# Reading a minibinder interface against a bacterial PTS EIIA type-2 domain

The target, from a bacterial PTS EIIA type-2 domain-containing protein: MRGACLEMKLLEYLRPEHIVLDLEARDSAEVIQTLVRRIPELEAVADPAAVAEALLAREAAHTTALDNGVAVPHATVAGLDRPLLVVGVSRDGVRYGPAGLEPVQVFFLLLSPPERAALHIKLLARIARLVRRPGLVERLGGAASPEAVFRELERVDAQHV

The starting binder, 63 residues long: DSEEEALKIFLFLRNEYERLKEEIRKNHPPGSPSYYKLLEELQEEFVFFARIFLGDFGIDLPF

Computed backbone of the complex, before any changes:
């Protein structure tokens, strides 16, 4: 029975406190380290430094920058019971990916249990589809508050895609 | 080009699908119930995504 696509929402995995506005970073390593530090509950299940290393290793193998101002850093983390999503916004953008790609303004950092590979890819697919919505990246990049970011994501996530 | 952007996203997810298969292979004994179950669930989700995503553009995938 495969009705779960209509029932699953990205916002189920995003807590408002995990929205980082005005992210300041010079490169992918600083972005990842900054975003991981904003998940204090992660320390209960994993070493944050090891998680940052896993994210960086994944990024180095093939960038997660989508060349539309969005990047999706992601990894599996042993010990998690469910996916965790962190959203970061850099108003001016970060030179995150390889030279020649656009600076990245919006980051969707996704951590998942290794036992939930199907859910992991389902969430990545949803993020990738949502960010194709015209104007979304610009509206997120220009948002005045974490609440504005959350509300905009909630609006687009509620729509069938 | 809307089709070019759709293809980039599909290839991004296809590459992640391949990486997750490798991770499952590394972390579970080959032929075990968990190995088979995890691979089947992953494949079903990726195929479901591919059909819906590219089907919206009238593209039918061969897998």
């Amino acid at each position: 029975m495969r009705g779960a696509c209509l029932e699953m929402k990205l916002l189920e995995y995003l807590r408002p406190e995990h929205i980082v506005l005005d992210l300041e970073a010079r490169d992918s390593a600083e972005v990842i380290q900054t975003l991981v530090r904003r998940i204090p509950e992660l320390e209960a299940v994993a070493d944050p430094a090891a998680v940052a290393e896993a994210l960086l290793a994944r990024e180095a193998a093939h960038t997660t920058a989508l060349d539309n101002g969005v990047a999706v850093p992601h990894a599996t983390v042993a010990g998690l019971d469910r996916p965790l999503l962190v959203v970061g916004v850099s108003r001016d953008g970060v030179r995150y990916g390889p030279a020649g790609l656009e600076p990245v303004q919006v980051f969707f950092l996704l951590l998942s249990p290794p036992e939930r590979a199907a859910l992991h890819i389902k969430l990545l697919a949803r993020i990738a589809r949502l960010v194709r919505r015209p104007g979304l990246v610009e509206r997120l990049g220009g948002a005045a508050s974490p609440e504005a970011v959350f509300r905009e994501l909630e609006r687009v996530d509620a729509q069938h895609v | 080009d809307s089709e070019e952007e759709a293809l980039k996203i599909f290839l991004f997810l296809r590459n992640e699908y391949e990486r997750l298969k490798e991770e499952i292979r590394k972390n579970h004994p080959p032929g075990s119930p968990s190995y088979y179950k995890l691979l089947e669930e992953l494949q079903e989700e990726f195929v479901f995504f591919a059909r819906i995503f590219l089907g919206d553009f009238g593209i039918d995938l061969p897998f």

The site combined a helical face of the target, running from Ala117 to Arg132, with a loop carrying Thr64 to Asn68, the strand residues His74 and Thr76, and nearby Arg58. The binder's first helix lay across these elements, while its second ran along the helical face.

All structures and binding changes here came from computation, and none was checked by experiment. Each design was compared with the working design, meaning the best one up to that point.

## 1. Phenylalanine 57 to tyrosine

With phenylalanine 57 changed to tyrosine, the binder was expected to equal the starting design. Both rings, on the second helix, only grazed the target's Arg132, so the added hydroxyl apparently had little to offer.

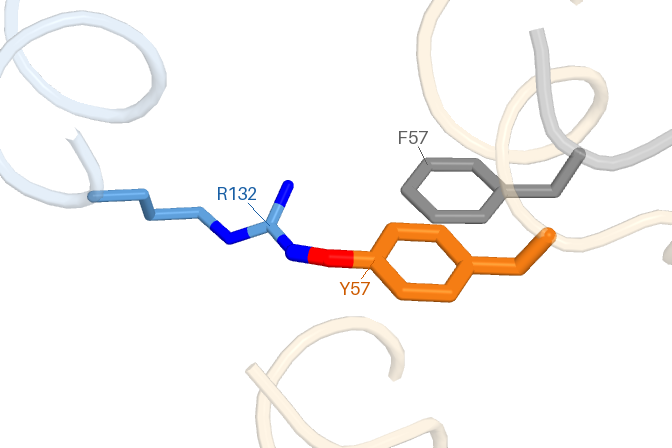
Phenylalanine 57 to tyrosine beside target Arg132, with the old side chain gray, the new one orange and target residues blue. Only one of the repeated predictions is pictured each time, with dashes for its possible hydrogen bonds; the description keeps to bonds found in a majority of the models.

## 2. Glycine 55 to lysine

Glycine 55 to lysine was flagged as probably neutral for predicted affinity. Neither residue kept any contact with the target from this spot on the second helix, leaving the new charge without a partner across the interface.

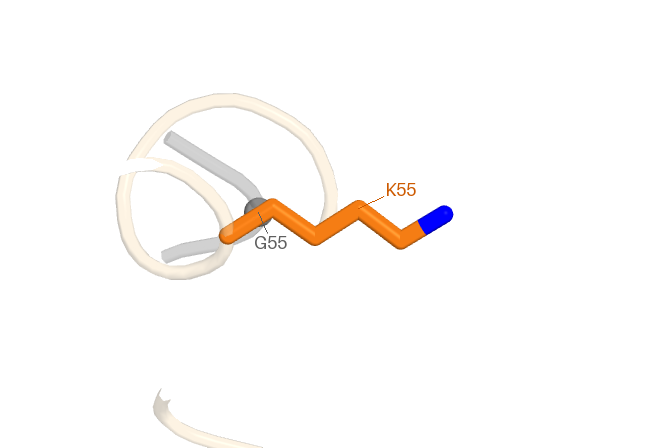
Glycine 55 to lysine, with no target residue near enough to draw.

## 3. Phenylalanine 12 to serine

After phenylalanine 12 became serine, the binder was predicted to bind far more loosely. The ring had reached from the first helix to pack against the target's Thr64, Leu66 and His74, whereas serine held no lasting contact. Binder Glu16 gained a hydrogen bond to target His120, but that seemingly could not repay the lost nonpolar packing.

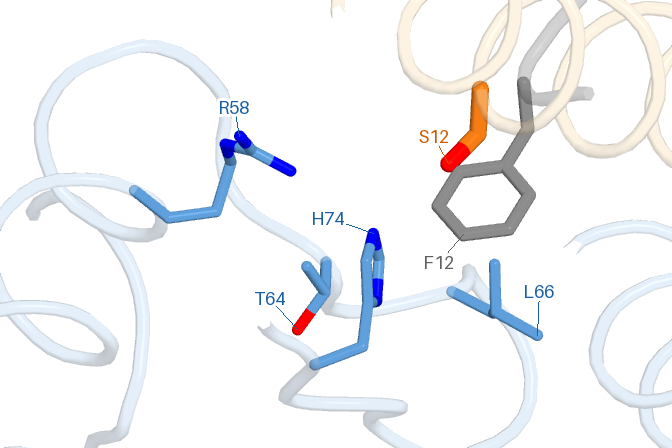
Phenylalanine 12 to serine, with target Arg58, Thr64, Leu66 and His74.

## 4. Tyrosine 17 to leucine

Swapping tyrosine 17 for leucine was predicted to worsen recognition of the target. Both side chains merely brushed target Ile121 from the first helix, so the contacts did not explain the loss.

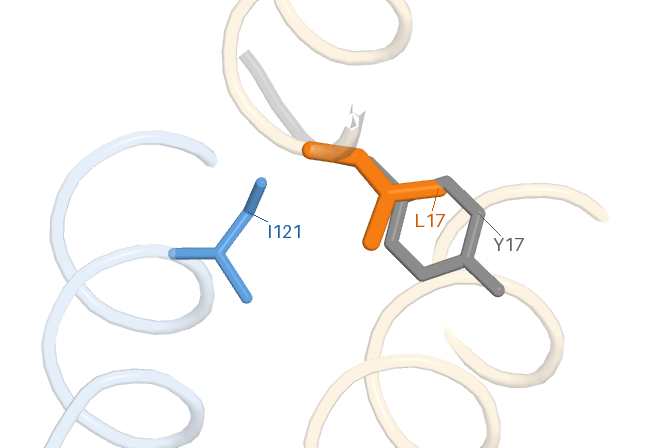
Tyrosine 17 to leucine beside target Ile121.

## 5. Phenylalanine 12 to tyrosine

The modelled grip loosened with phenylalanine 12 mutated to tyrosine. The new residue hydrogen bonded to target His74 but gave up the packing on Thr64, Leu66 and His74. A hydroxyl pays a price for leaving water, and this patch probably valued a close nonpolar fit above the new bond.

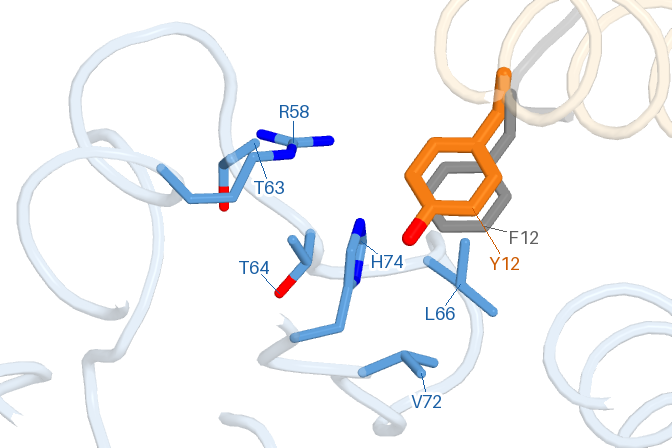
Phenylalanine 12 to tyrosine, with target Arg58, Thr63, Thr64, Leu66, Val72 and His74.

## 6. Lysine 8 to isoleucine

Given lysine 8 to isoleucine, the variant was expected to match the working design. Lysine, on the first helix, had only skimmed target Asp67. Isoleucine packed against it, and binder Phe12 picked up target Val72. A hydrocarbon is an indifferent partner for a carboxylate, which may be why the closer contact earned nothing.

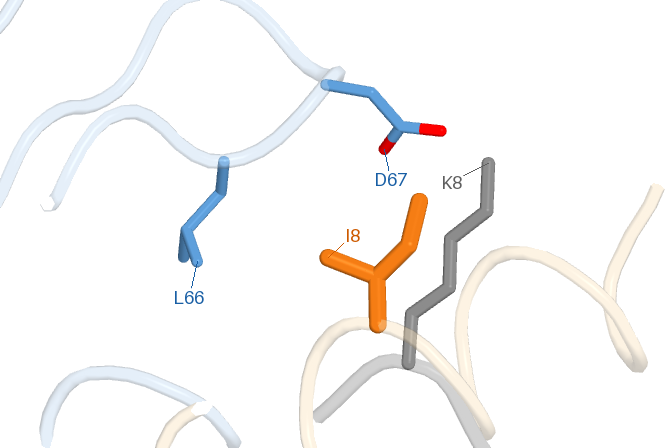
Lysine 8 to isoleucine, with target Leu66 and Asp67.

## 7. Tyrosine 17 to phenylalanine

Tyrosine 17 to phenylalanine registered as no real change in predicted affinity. The ring now packed on target Ile121 instead of brushing it. Set beside the leucine result, this suggested that the aromatic ring mattered and the hydroxyl did not, perhaps because the ring supported the binder's own fold.

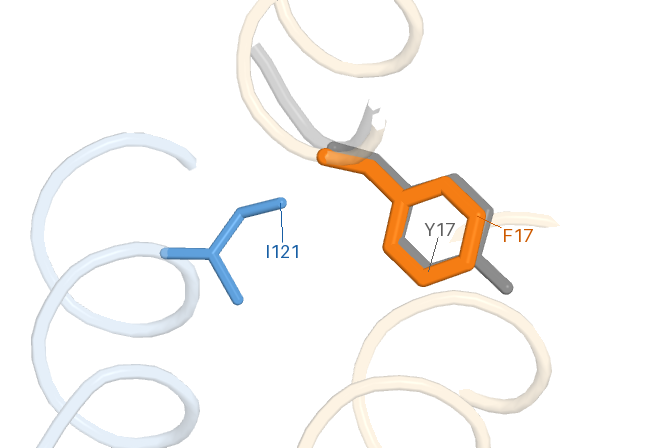
Tyrosine 17 to phenylalanine beside target Ile121.

## 8. Glutamate 5 to glutamine

Once glutamate 5 was replaced by glutamine, the binder was predicted to bind more tightly. Near the start of the first helix, glutamate had made only glancing contact with target Arg132, while glutamine packed on Asn68 in the target's loop. Target Ile121 also gained binder Leu13 as a packing partner and lost binder Glu45.

A neutral amide plausibly sat more comfortably than a carboxylate beside a loop carrying the acidic Asp67. This became the working design.

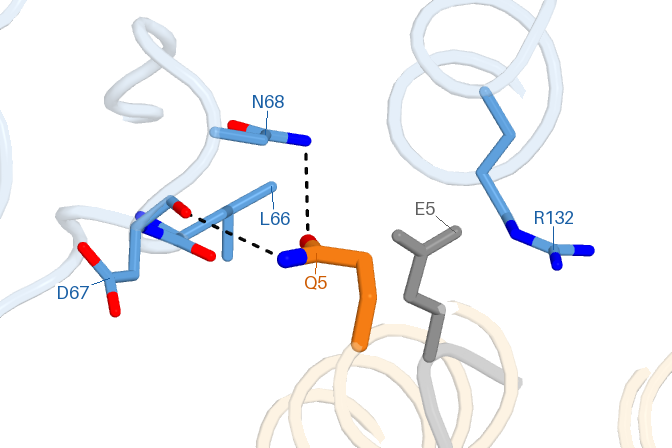
Glutamate 5 to glutamine, with target Leu66, Asp67, Asn68 and Arg132.

## 9. Tyrosine 35 to arginine

Changing tyrosine 35 to arginine was expected to leave recognition unaltered. Neither residue engaged the target from this early part of the second helix, which probably explained why such different chemistry was tolerated.

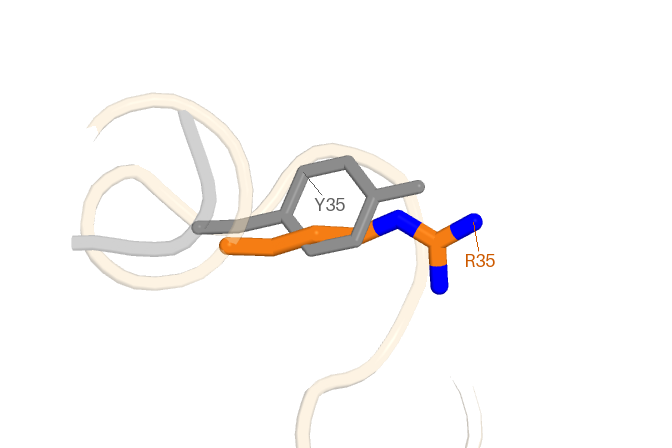
Tyrosine 35 to arginine, with no target residue within drawing range.

## 10. Isoleucine 52 to arginine

The computed grip neither tightened nor loosened with isoleucine 52 to arginine. Isoleucine, on the second helix, had just reached target Arg129. Arginine hydrogen bonded to the target's His160 and the backbone of Val161, but it also brought positive charge close to Arg129, and binder Phe49 lost its packing there. The gains and costs may have cancelled.

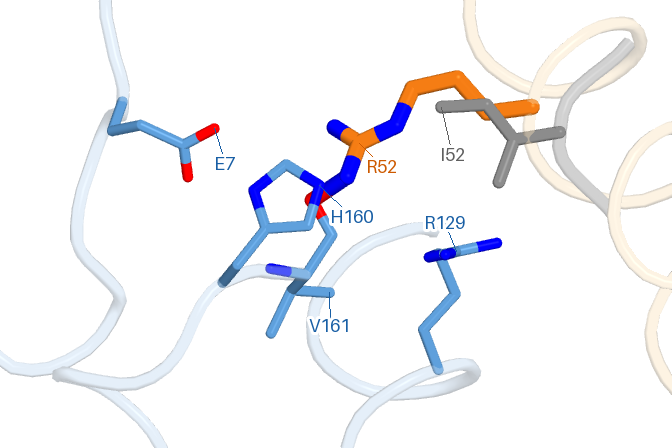
Isoleucine 52 to arginine, with target Glu7, Arg129, His160 and Val161.

## 11. Lysine 8 to asparagine

With lysine 8 turned into asparagine, the variant was expected to stay level with the working design. In the Gln5 background, lysine formed a salt bridge with target Asp67, and the shorter asparagine lost touch with the target. Meanwhile, binder Glu45 gained a salt bridge to target Lys122. Either that compensated, or the original ion pair was worth little.

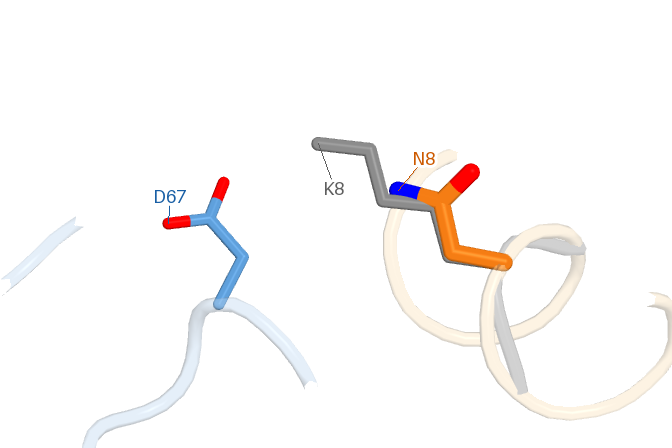
Lysine 8 to asparagine beside target Asp67.

## 12. Phenylalanine 57 to tyrosine

Phenylalanine 57 to tyrosine, now alongside Gln5, came out as likely neutral for predicted affinity. The tyrosine hydrogen bonded to target Arg132, which phenylalanine had only grazed, while binder Leu13 lost its packing on target Ile121. A bond at the rim competes with water and may have added little.

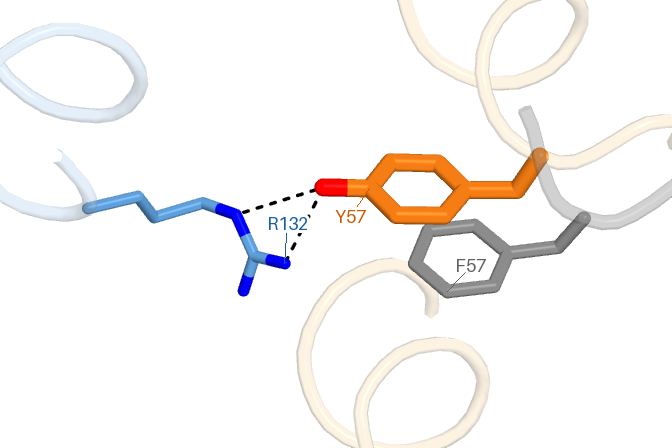
Phenylalanine 57 to tyrosine in the Gln5 background, beside target Arg132.

## 13. Leucine 42 to methionine

After leucine 42 was changed to methionine, predicted binding was much weaker. Leucine had packed from the second helix onto the target's Ala117 and Ile121, and methionine kept only Ala117. The disturbance spread: binder Tyr17 lost target Ile121, and binder Leu20 lost target Ala117 and His120.

Binder Ile9 gained packing on target Ala128, and binder Glu45 a salt bridge to target Lys122, without rescuing the design. Leucine's branched shape probably helped seat both binder helices in a way the linear methionine could not.

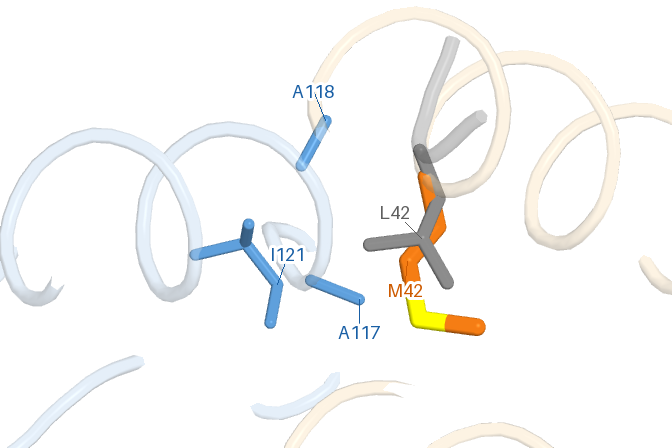
Leucine 42 to methionine, with target Ala117, Ala118 and Ile121.

## 14. Arginine 51 to phenylalanine

Replacing arginine 51 with phenylalanine was predicted to leave recognition much as it was. Arginine had skimmed target Met1 from the second helix, and phenylalanine made no stable contact. Elsewhere, binder Ser2 gained a hydrogen bond to target Arg132, while target Arg129 traded packing with binder Phe49 for a salt bridge with binder Asp56. This looked like an even exchange at the periphery.

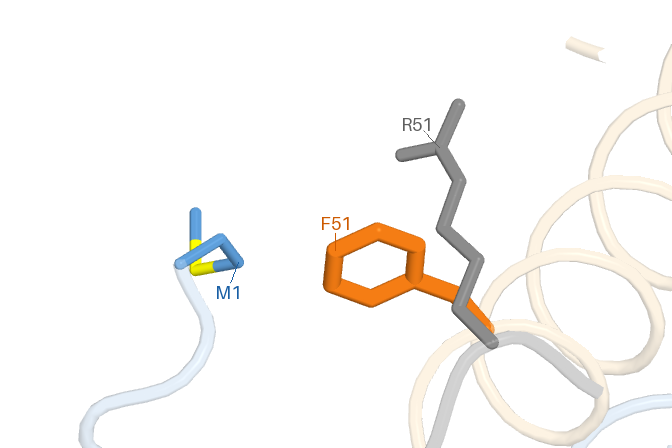
Arginine 51 to phenylalanine beside target Met1.

## 15. Phenylalanine 12 to glutamate

The predicted grip loosened sharply with phenylalanine 12 to glutamate. The complex could not be modelled with confidence, so no new contacts could be trusted. Presumably a carboxylate was a poor substitute for the ring that had covered the target's Thr64, Leu66 and His74, since burying a charge is costly.

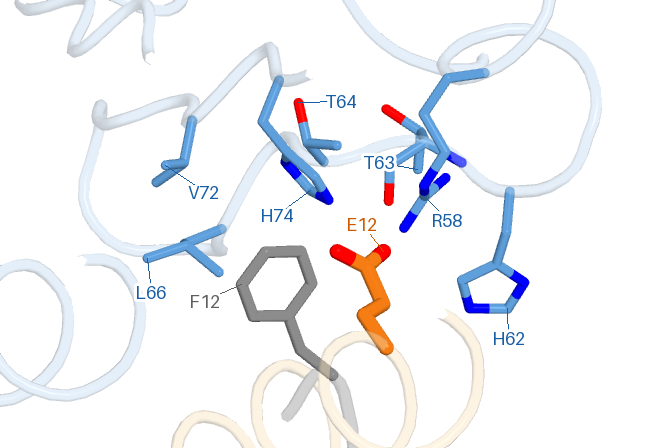
Phenylalanine 12 to glutamate, with target Arg58, His62, Thr63, Thr64, Leu66, Val72 and His74.

## 16. Leucine 38 to tyrosine

Given leucine 38 to tyrosine, the variant was expected to bind about as well as the working design. Both residues made only marginal contact with target Glu115 from the second helix, so the larger side chain apparently found nothing more to hold.

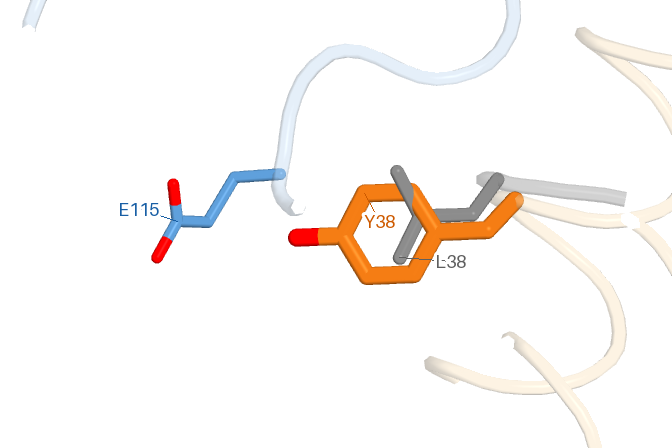
Leucine 38 to tyrosine beside target Glu115.

## 17. Phenylalanine 12 to methionine

Phenylalanine 12 to methionine was flagged as a predicted affinity gain. Methionine kept the packing on the target's Thr64, Leu66 and His74 and added Val72. Its flexible, nonpolar chain probably followed this patch better than a rigid ring, without the polarity of serine, tyrosine or glutamate.

The neighbors adjusted too. Binder Gln5 shifted its packing from target Asn68 to Leu66, and binder Ser2 gained a hydrogen bond to target Arg132. On the other side, binder Glu4 came near the like-charged target Asp67, binder Glu16 lost its hydrogen bond to target His74, and binder Tyr17 lost its packing on target Ile121. Met12 joined Gln5 in the working design.

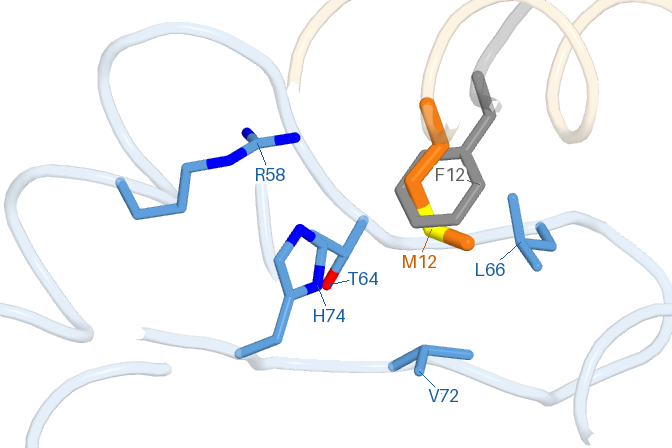
Phenylalanine 12 to methionine, with target Arg58, Thr64, Leu66, Val72 and His74.

## 18. Phenylalanine 57 to tyrosine

After phenylalanine 57 to tyrosine on the Gln5 and Met12 background, the binder was predicted to bind as before. Phenylalanine now packed on target Arg132 and tyrosine only grazed it, but that contact seemed too peripheral to matter. Phe57 stayed.

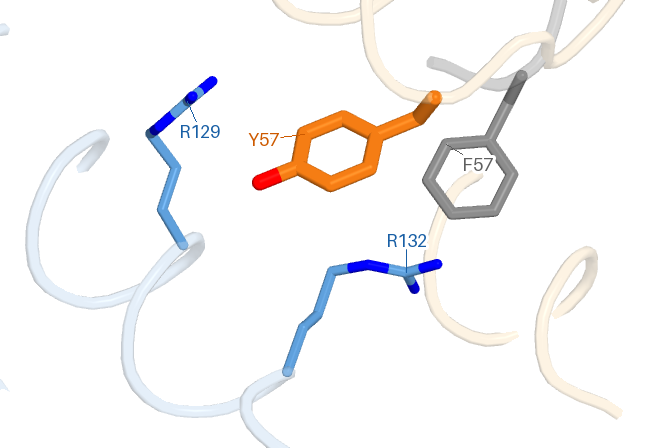
Phenylalanine 57 to tyrosine in the Gln5 and Met12 background, with target Arg129 and Arg132.

## What this target wants from a binder

The best design overall carried glutamate 5 to glutamine and phenylalanine 12 to methionine. Its interface was modelled with confidence, and it was predicted to bind far better than the start.

Its sequence: DSEEQALKIFLMLRNEYERLKEEIRKNHPPGSPSYYKLLEELQEEFVFFARIFLGDFGIDLPF

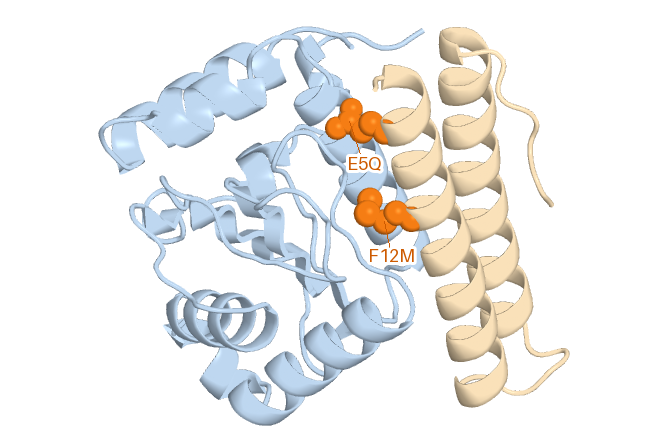
The final complex, with the target pale blue, the binder pale orange and the side chains that differ from the start as orange spheres.

The predictions favored well-fitted nonpolar side chains at two binder positions. Position 12 did best with methionine against the target's Thr64, Leu66, Val72 and His74, and position 42 preferred leucine to methionine against Ala117 and Ile121. They also favored an aromatic ring at 17 and glutamine over glutamate at 5. In the final model, Gln5 hydrogen bonded to the target's Leu66 backbone and Arg132.

Binder Ile9, Leu13, Leu20 and Phe49 supplied further nonpolar packing along the target's helical face. Binder Glu16 paired with target Arg58 and His120, and binder Glu23 with target Thr76. None of these was mutated, so their importance rested on the model alone.

The predictions argued against serine, tyrosine or glutamate at 12, leucine at 17 and methionine at 42. The mutations tried at 8, 35, 38, 51, 52, 55 and 57 made little difference, even when they added hydrogen bonds. Fit had to be judged position by position, since the same methionine that improved predicted binding at 12 badly weakened it at 42.